# Fitting an antibody to a YkgJ family cysteine cluster protein

An arginine, set in a loop between a proline and a leucine, marks this site on our target, a bacterial YkgJ family cysteine cluster protein. The binder is an antibody Fv.

Target sequence: MIEQYDHKTLRCPRLGGEVNFKYCRFENNMLPCRWIVGCWKTYFDINTFLEEHYTKAELDRVFELPKPKIPSLVGLIEKAKKEAKKKNG

Starting design: VH: EVQLVQSGAEVKKPGASVKVSCKASGYTSYTDVTHWVRQAPGQGLEWIGGIVAFFDMTFYRRKFQGRVTMTADTSTSTVYMELSSLRSEDTAVYYCARESEINGELKDYWGQGTLVTVSS VL: DVQVTQSPSSLSASVGDRVTITCRSSQSIEIFDDIKFLSWYLHKPGKAPQLLIYEATVRSSGVPDRFSGSGSGTDFTLTISSLQPEDFATYYCQQTSSDSRTFGQGTKVEIK

Predicted starting complex, target first:
């Protein structure tokens, strides 16, 4: 039932025009727009919709939630590569 | 990378219509918005409207409502802007601009521009 | 419509100068959570426009860090910290938090 709200419309403040909910849930590279909760919270229970249809990892990525104080090992490796490049360049 | 190629220059008489094409090559996303922006001689930039082809969504600036139609052929990755009832003040360079947002990062790509001249 | 007015309309500057361009809207363009859909574009004769700044402060990919955006409410600023020869162009702000997308009238930056 992920399509249940797809035909609902509102004015998108980012685009300056009317959009449908289908666009909003795909906008961020097939994931929800970063602003989807603020835009839709007065229209239906958007939080329950998101919890039912997306994983916690997907929602964390979309909403840029604060990362743990200890970053992932992959993130530490990428940061170290970037800082070494700055020193050499 | 995305490249946008627009159709060639047009010369039209007042009252006619013009249809400008904008073909994308390279990676394209279903959620990309294609905007149309024009610049008349000696004037600034003016937004006309936009289209999200795969979502059947169009947006027109109120000034152009009723004279502009934007359409798409998704099989050829081409967007069209048609402006009707042309007047001399519609003489301008018309740009298409494709807007993509991936992981919160906004990128845009612009076509080369299409000169439309409306003269008696 | 929300009107967006740039200042100055034109300016002359030398390479190395700090340049400040302002954009004022007739109504606040902030929406929920202090989001500001305000962009800055660079446009050179014979070239397509180029996005510099979006969301008032975020540099687009590949834009040099001498370009910065700031502001809130109705007043926004583009700053070029040290003008380079390639920066002589016309600059436009654009807002989208009203009923359409509106460009300012432009600010032409010329070499002194």
């Amino acid at each position: 039932m992920i399509e249940q709200y797809d035909h609902k419309t509102l004015r998108c403040p980012r685009l300056g025009g009317e959009v449908n909910f289908k666009y909003c849930r795909f906008e961020n590279n097939m994931l929800p727009c970063r602003w989807i909760v603020g835009c839709w919270k007065t229209y239906f229970d958007i939080n329950t919709f998101l919890e039912e249809h997306y994983t916690k990892a997907e929602l964390d990525r979309v909403f840029e939630l604060p990362k743990p104080k200890i970053p992932s090992l992959v993130g530490l490796i990428e940061k170290a590569k970037k800082e070494a490049k700055k020193k050499n360049g | 990378e995305v490249q946008l190629v627009q159709s060639g220059a047009e010369v039209k008489k007042p009252g006619a219509s013009v249809k400008v094409s904008c073909k994308a090559s390279g990676y394209t996303s279903y959620t990309d918005v294609t905007h149309w922006v024009r610049q008349a001689p000696g004037q600034g930039l003016e937004w006309i409207g936009g289209i999200v082809a795969f979502f059947d969504m169009t947006f027109y600036r109120r000034k152009f409502q009723g004279r502009v139609t934007m359409t798409a052929d998704t099989s050829t990755s081409t967007v069209y802007m048609e402006l009707s009832s042309l007047r001399s003040e519609d003489t301008a360079v018309y740009y298409c601009a494709r807007e993509s947002e991936i992981n919160g990062e906004l990128k845009d790509y612009w076509g080369q521009g299409t000169l439309v001249t409306v003269s008696s | 419509d929300v009107q967006v007015t740039q200042s100055p309309s034109s300016l002359s500057a030398s390479v190395g100068d700090r340049v400040t361009i302002t954009c004022r809207s007739s109504q606040s363009i902030e929406i929920f959570d202090d989001i500001k859909f305000l962009s800055w574009y660079l446009h050179k004769p014979g070239k397509a426009p180029q996005l510099l700044i979006y969301e008032a402060t975020v540099r687009s990919s590949g834009v040099p860090d001498r370009f910065s955006g700031s502001g809130s409410g109705t007043d926004f600023t583009l700053t070029i910290s040290s003008l380079q020869p390639e920066d002589f162009a016309t600059y436009y702000c654009q807002q989208t938090s009203s009923d359409s997308r509106t460009f300012g009238q432009g600010t032409k930056v010329e070499i002194k």

Every structure and every effect on binding here is computed rather than measured. Numbering runs sequentially along each chain, following no antibody scheme. Binder residues are labelled heavy-chain or light-chain, and unlabelled residues belong to the target. Each variant is built on the incumbent, the best design so far.

## 1. Heavy-chain V33W / light-chain I35Y

Problem: Will the target be bound less tightly after these replacements?

Solution: Yes, far less tightly, by prediction. Heavy-chain V33 rests against target L15, and light-chain I35 against target W35. With aromatics at both positions, no reliable binding arrangement emerges. Crowding is plausible, but neither replacement can be singled out.

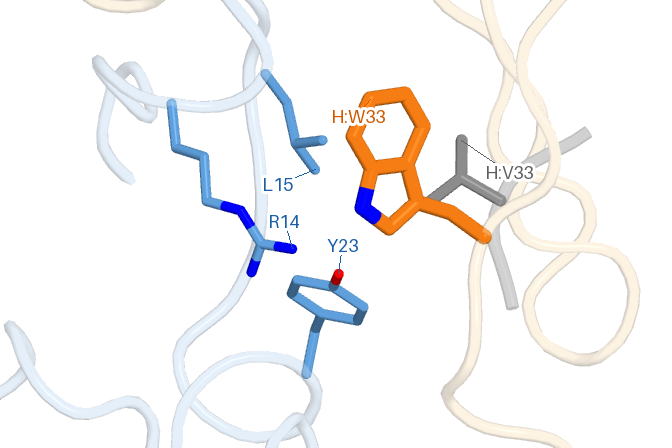
Heavy-chain V33W near target R14, L15 and Y23, with the old side chain gray, the new one orange and the target blue. In every panel, a dashed line is a polar contact in that particular model; the text follows the consensus of the predictions, so the two can differ.

## 2. Light-chain S98E

Problem: Could you say whether this glutamate is a favourable change?

Solution: It is predicted to be neutral, so the incumbent stays. The serine grazes target R11 and G16, while the glutamate's backbone hydrogen-bonds to R11. Lost heavy-chain contacts with Y23 and E27 may offset that gain.

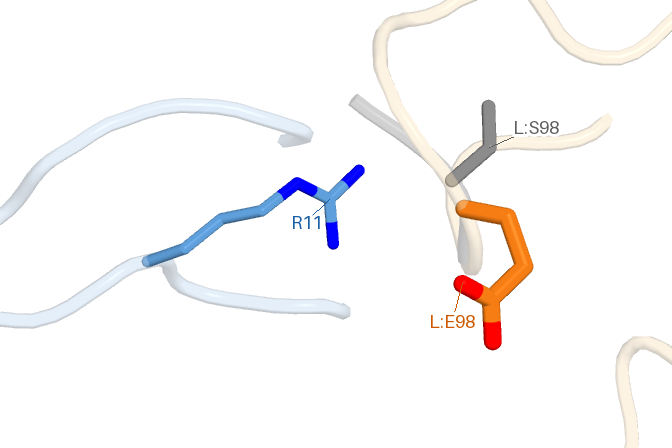
Light-chain S98E beside target R11, with the old binder laid onto the new pose.

## 3. Heavy-chain F55Y / light-chain E55V

Problem: True or false: this variant would outperform the incumbent.

Solution: False, it is predicted to underperform badly. The tyrosine keeps the phenylalanine's contacts with target K22 and Y23 but loses F26, and valine cannot maintain the glutamate's salt bridge to R34. The binder also shifts on the target. Either replacement could be responsible.

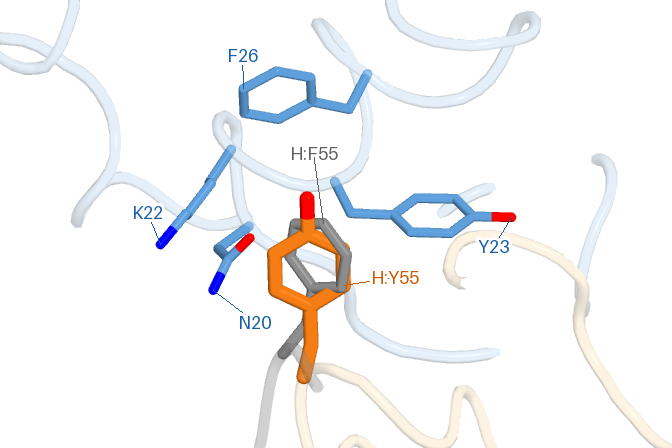
Heavy-chain F55Y with target N20, K22, Y23 and F26.

## 4. Heavy-chain T31F

Problem: We need a binder at least as good as the incumbent. Does this variant clear that bar?

Solution: No, its predicted binding falls short. The threonine nestles against target Y23, F26 and E27, hydrogen-bonding with Y23 and the E27 backbone. Phenylalanine trades all this for contact with M30, suggesting that the ring is too bulky to sit against this helix.

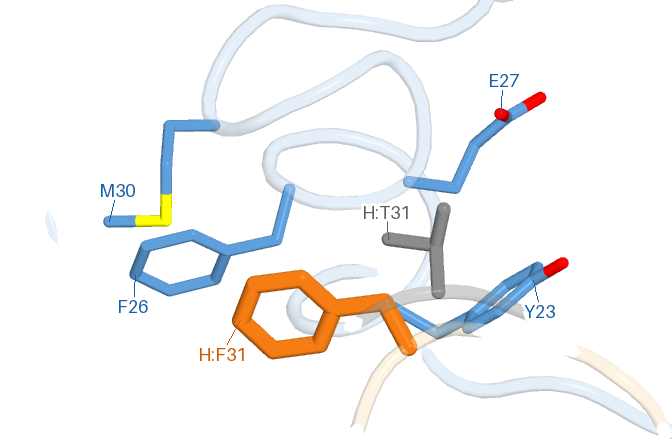
Heavy-chain T31F with target Y23, F26, E27 and M30.

## 5. Heavy-chain I102G / light-chain I31L

Problem: Is this variant a tighter or a looser binder than the incumbent?

Solution: Looser, as modelled. Heavy-chain I102 leans on target N29, which glycine can only brush. The light-chain leucine preserves the isoleucine's contact with P13. The missing side chain is the likelier cause, though it is not tested alone.

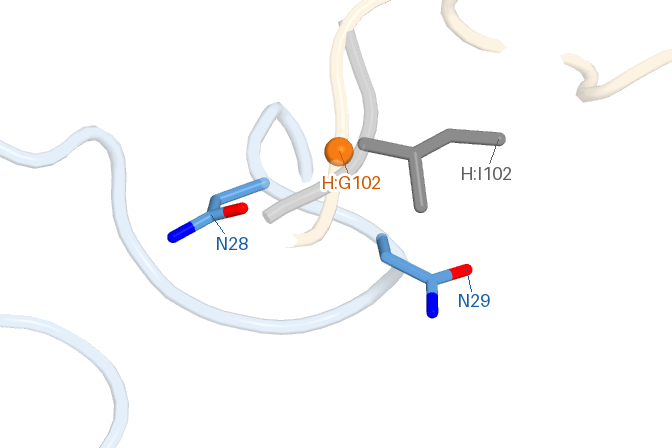
Heavy-chain I102G beside target N28 and N29.

## 6. Light-chain I35V/F37A

Problem: Does this pair tend to improve or spoil binding?

Solution: It tends to spoil predicted binding. Valine still reaches target W35, as isoleucine does, but alanine gives up the ring's contacts with P13, R14 and W35. Losing that broad aromatic surface probably matters more than shortening the isoleucine.

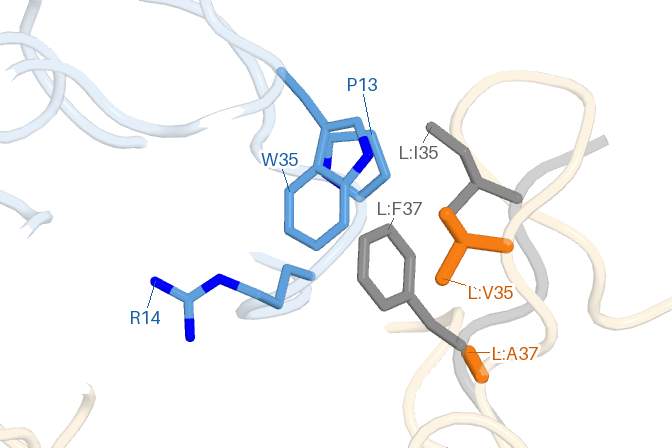
Light-chain I35V/F37A with target P13, R14 and W35.

## 7. Heavy-chain T31S/G104N

Problem: Will the target be bound less tightly after these replacements?

Solution: No, more tightly, by prediction, and this variant becomes the incumbent. Serine gives up the threonine's hold on target Y23 but hydrogen-bonds to the backbone of F26 and E27. Where glycine merely skims N28 and R34, asparagine hydrogen-bonds to N28 and the backbone of R61 and V62, and lies against R34 and V62. That polar network is an appealing explanation, although the two replacements cannot be separated here.

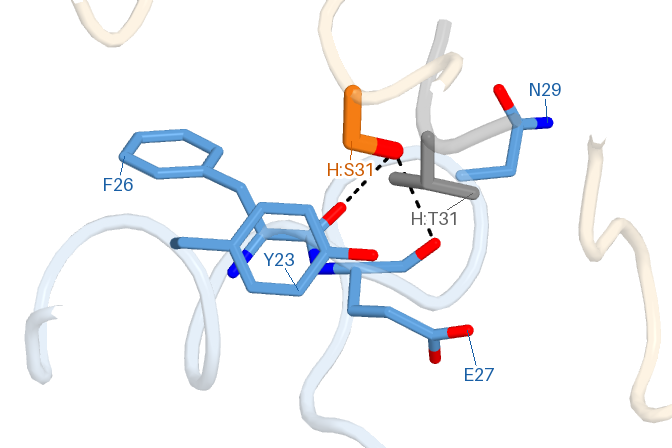
Heavy-chain T31S with target Y23, F26, E27 and N29.

## 8. Heavy-chain E101Y

Problem: Would you call this a favourable change for binding?

Solution: Yes, it is predicted to be favourable, and it joins heavy-chain T31S/G104N in the incumbent. The glutamate forms a salt bridge with target R34 but sits near the like charge of E27. Tyrosine surrenders the bridge, keeps the backbone hydrogen bond with N29, and settles against R14, E27 and W35. Relieved repulsion and broader packing probably outweigh the lost ion pair.

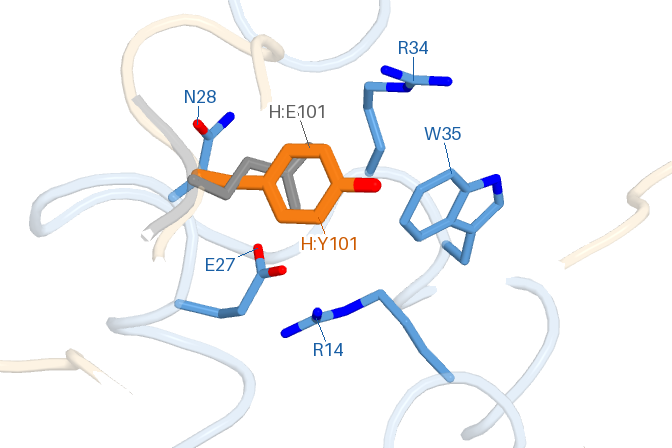
Heavy-chain E101Y among target R14, E27, N28, R34 and W35.

## 9. Light-chain S97D/S98E

Problem: True or false: adding these acidic residues would beat the incumbent.

Solution: False, the two are predicted to tie, and the incumbent stays. Both serines hover at the target loop around P13 and G16. Both replacements hydrogen-bond to R11 through their backbones, but their charges find no salt bridge.

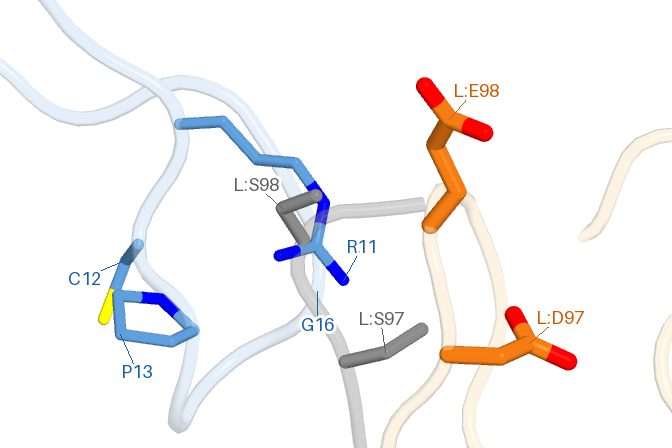
Light-chain S97D/S98E with target R11, C12, P13 and G16.

## 10. Light-chain I35T/S97D

Problem: Is this variant at least as good as the incumbent?

Solution: Yes, it matches the incumbent's predicted binding without displacing it. Threonine keeps the isoleucine's packing against target W35 and adds a hydrogen bond to it. The aspartate remains as marginal as the serine. An extra hydrogen bond need not pay, since polar groups must shed water to form it.

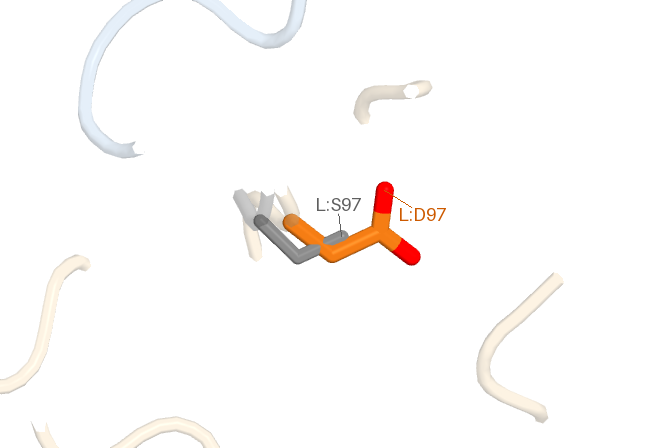
Light-chain S97D, with the old binder laid onto the new pose and no target residue close enough to draw.

## 11. Heavy-chain V33W / light-chain T96M

Problem: Relative to the incumbent, is this binder tighter or looser?

Solution: Looser, by prediction. Tryptophan keeps the valine's contact with target L15 but loses Y23. Methionine still touches R14 but lacks the threonine's hydroxyl for bonding to the backbone of P13 and R14. Both variants carrying this tryptophan fare poorly, yet neither isolates it.

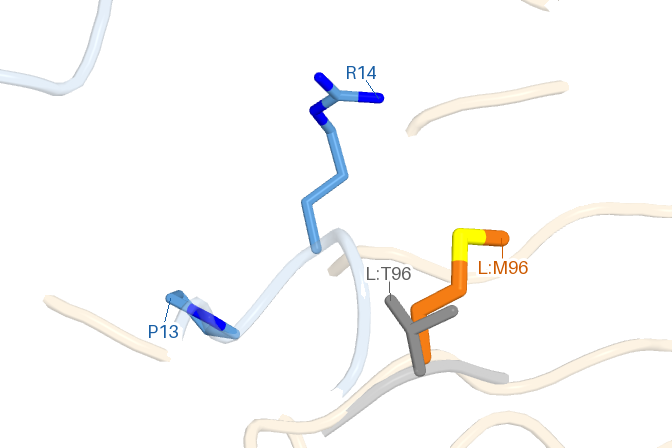
Light-chain T96M beside target P13 and R14.

## 12. Light-chain V58I

Problem: Can you tell me whether this replacement improves or spoils binding?

Solution: It seems to do neither in the prediction, and is not kept. Neither valine nor isoleucine holds a lasting contact with the target, so the added carbon presumably has nothing to grip.

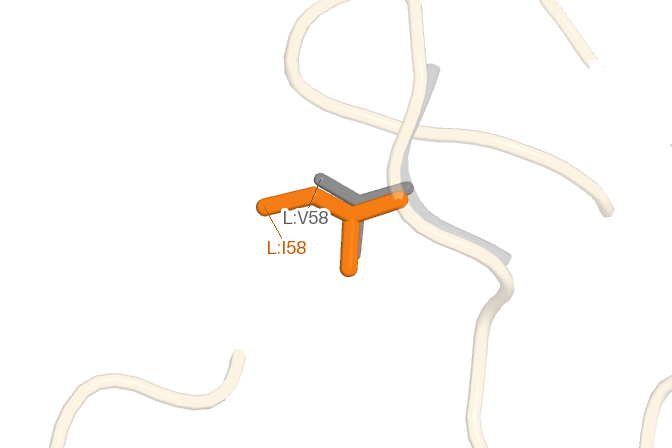
Light-chain V58I, with no target residue near enough to draw.

## 13. Light-chain T57S

Problem: Will the target be held less tightly with serine here?

Solution: No, equally tightly, as modelled, so the threonine stays. Neither residue engages the target consistently, which fits the methyl group being dispensable.

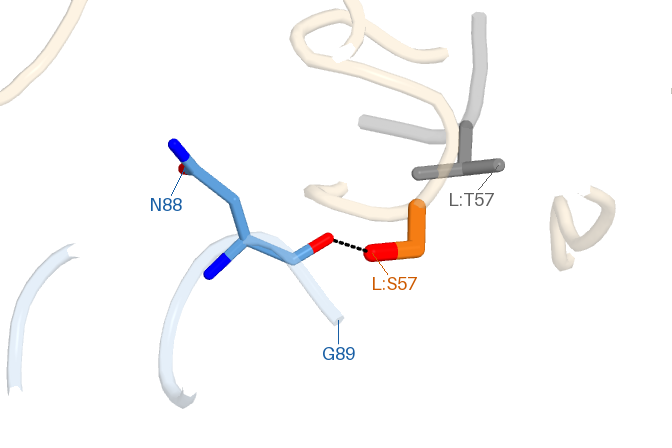
Light-chain T57S with target N88 and G89.

## 14. Heavy-chain Y101F/N104V

Problem: Could you say whether this pair is favourable?

Solution: No, it is predicted to be unfavourable. Phenylalanine retains the tyrosine's contacts with target R14, E27 and N29 but loses W35. Valine keeps the backbone bond to N28 and touches V62, but cannot make the asparagine's side-chain bonds to N28, E64 and the backbone of R61 and V62. Both replacements remove polar groups, and either loss may matter.

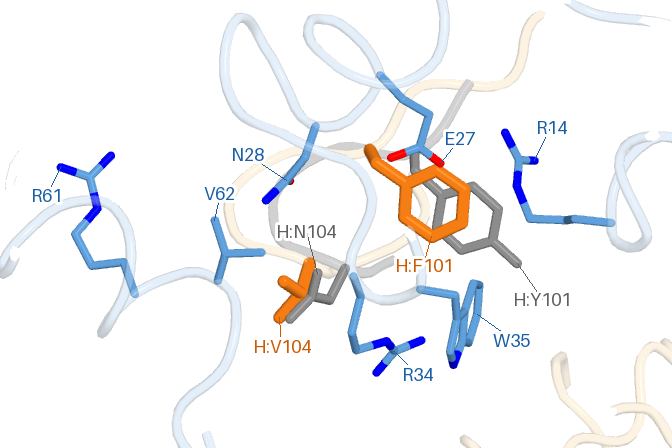
Heavy-chain Y101F/N104V with target R14, E27, N28, R34, W35, R61 and V62.

## 15. Heavy-chain S29P / light-chain S98E

Problem: True or false: this variant would outperform the incumbent.

Solution: False, the prediction is a tie, and neither replacement is kept. Proline loses only the serine's glancing contact with target N29. The light-chain glutamate again turns a faint contact with R11 into a backbone hydrogen bond, with no evident benefit.

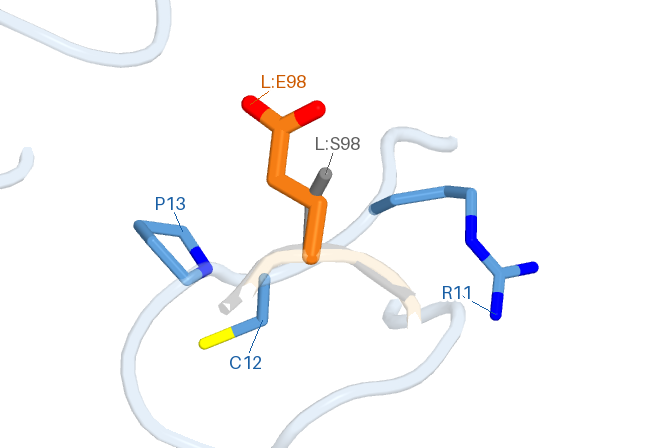
Light-chain S98E near target R11, C12 and P13, with the old binder laid onto the new pose.

## 16. Heavy-chain N104H / light-chain D99K

Problem: The incumbent sets the bar. Does this variant clear it?

Solution: No, its computed binding falls short. Histidine hydrogen-bonds to target R34 and the backbone of V62 and E64, but drops the asparagine's bonds to N28 and R61. The lysine's backbone bonds to R11, which the aspartate scarcely reaches. This pair alone cannot tell us where the cost lies.

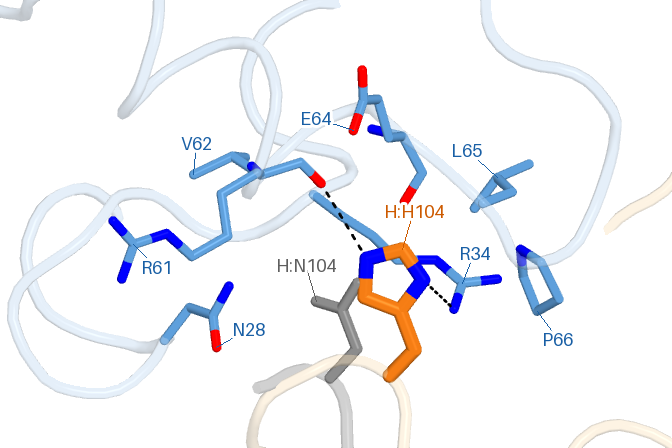
Heavy-chain N104H among target residues including N28, R34, R61, V62 and E64.

## 17. Heavy-chain N104H

Problem: With the histidine alone, is the binder tighter or looser than the incumbent?

Solution: Looser, by prediction, so this replacement is enough to do harm. Histidine bonds to target R34, E64 and the V62 backbone, but again loses the asparagine's links to N28 and R61. In both histidine variants, some heavy-chain packing against Y23, F26 and E27 also disappears, suggesting that the larger ring disturbs the wider fit.

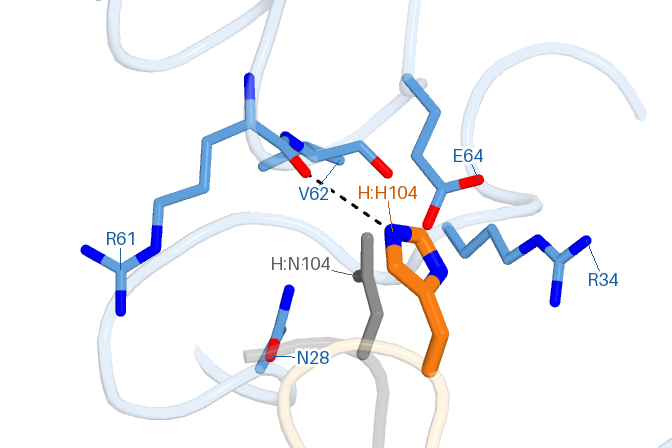
Heavy-chain N104H with target N28, R34, R61, V62 and E64.

## What this target wants

The best design carries heavy-chain T31S/E101Y/G104N with an unchanged light chain, and is predicted to bind far better than the start.

Final design: VH: EVQLVQSGAEVKKPGASVKVSCKASGYTSYSDVTHWVRQAPGQGLEWIGGIVAFFDMTFYRRKFQGRVTMTADTSTSTVYMELSSLRSEDTAVYYCARESYINNELKDYWGQGTLVTVSS VL: DVQVTQSPSSLSASVGDRVTITCRSSQSIEIFDDIKFLSWYLHKPGKAPQLLIYEATVRSSGVPDRFSGSGSGTDFTLTISSLQPEDFATYYCQQTSSDSRTFGQGTKVEIK

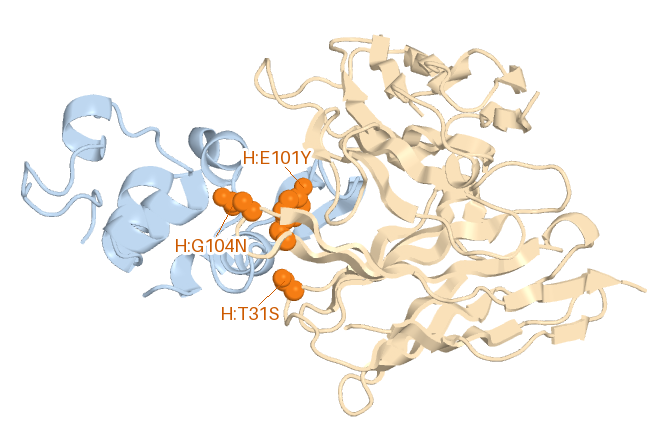
The final complex, with the target pale blue, the binder pale orange and the side chains that differ from the start as orange spheres.

The predictions favour a small hydroxyl-bearing residue at heavy-chain position 31, against the target's E27 backbone. At heavy-chain position 101 they prefer tyrosine, spanning R14, E27 and W35, to an acid. At heavy-chain position 104 they favour asparagine, whose compact amide links N28 with R61, V62 and E64.

The rest of the modelled interface is largely inherited. Target R14 takes a salt bridge from heavy-chain E99, aromatic packing from light-chain F37, and hydrogen bonds to its backbone from light-chain T96 and light-chain R101. Hydrophobic side chains at heavy-chain positions 33, 52, 55, 57 and 59 cover L15, V19, Y23 and F26, while light-chain E55 pairs with R34.

The predictions argue against phenylalanine at heavy-chain position 31 and histidine at heavy-chain position 104. Less certainly, because the evidence comes from paired replacements, they discourage enlarging heavy-chain V33, stripping heavy-chain I102 or light-chain F37, and making the polar partners of R14, N28 and R34 hydrophobic. Acids at light-chain positions 97 and 98, like conservative replacements outside the interface, bring no predicted gain.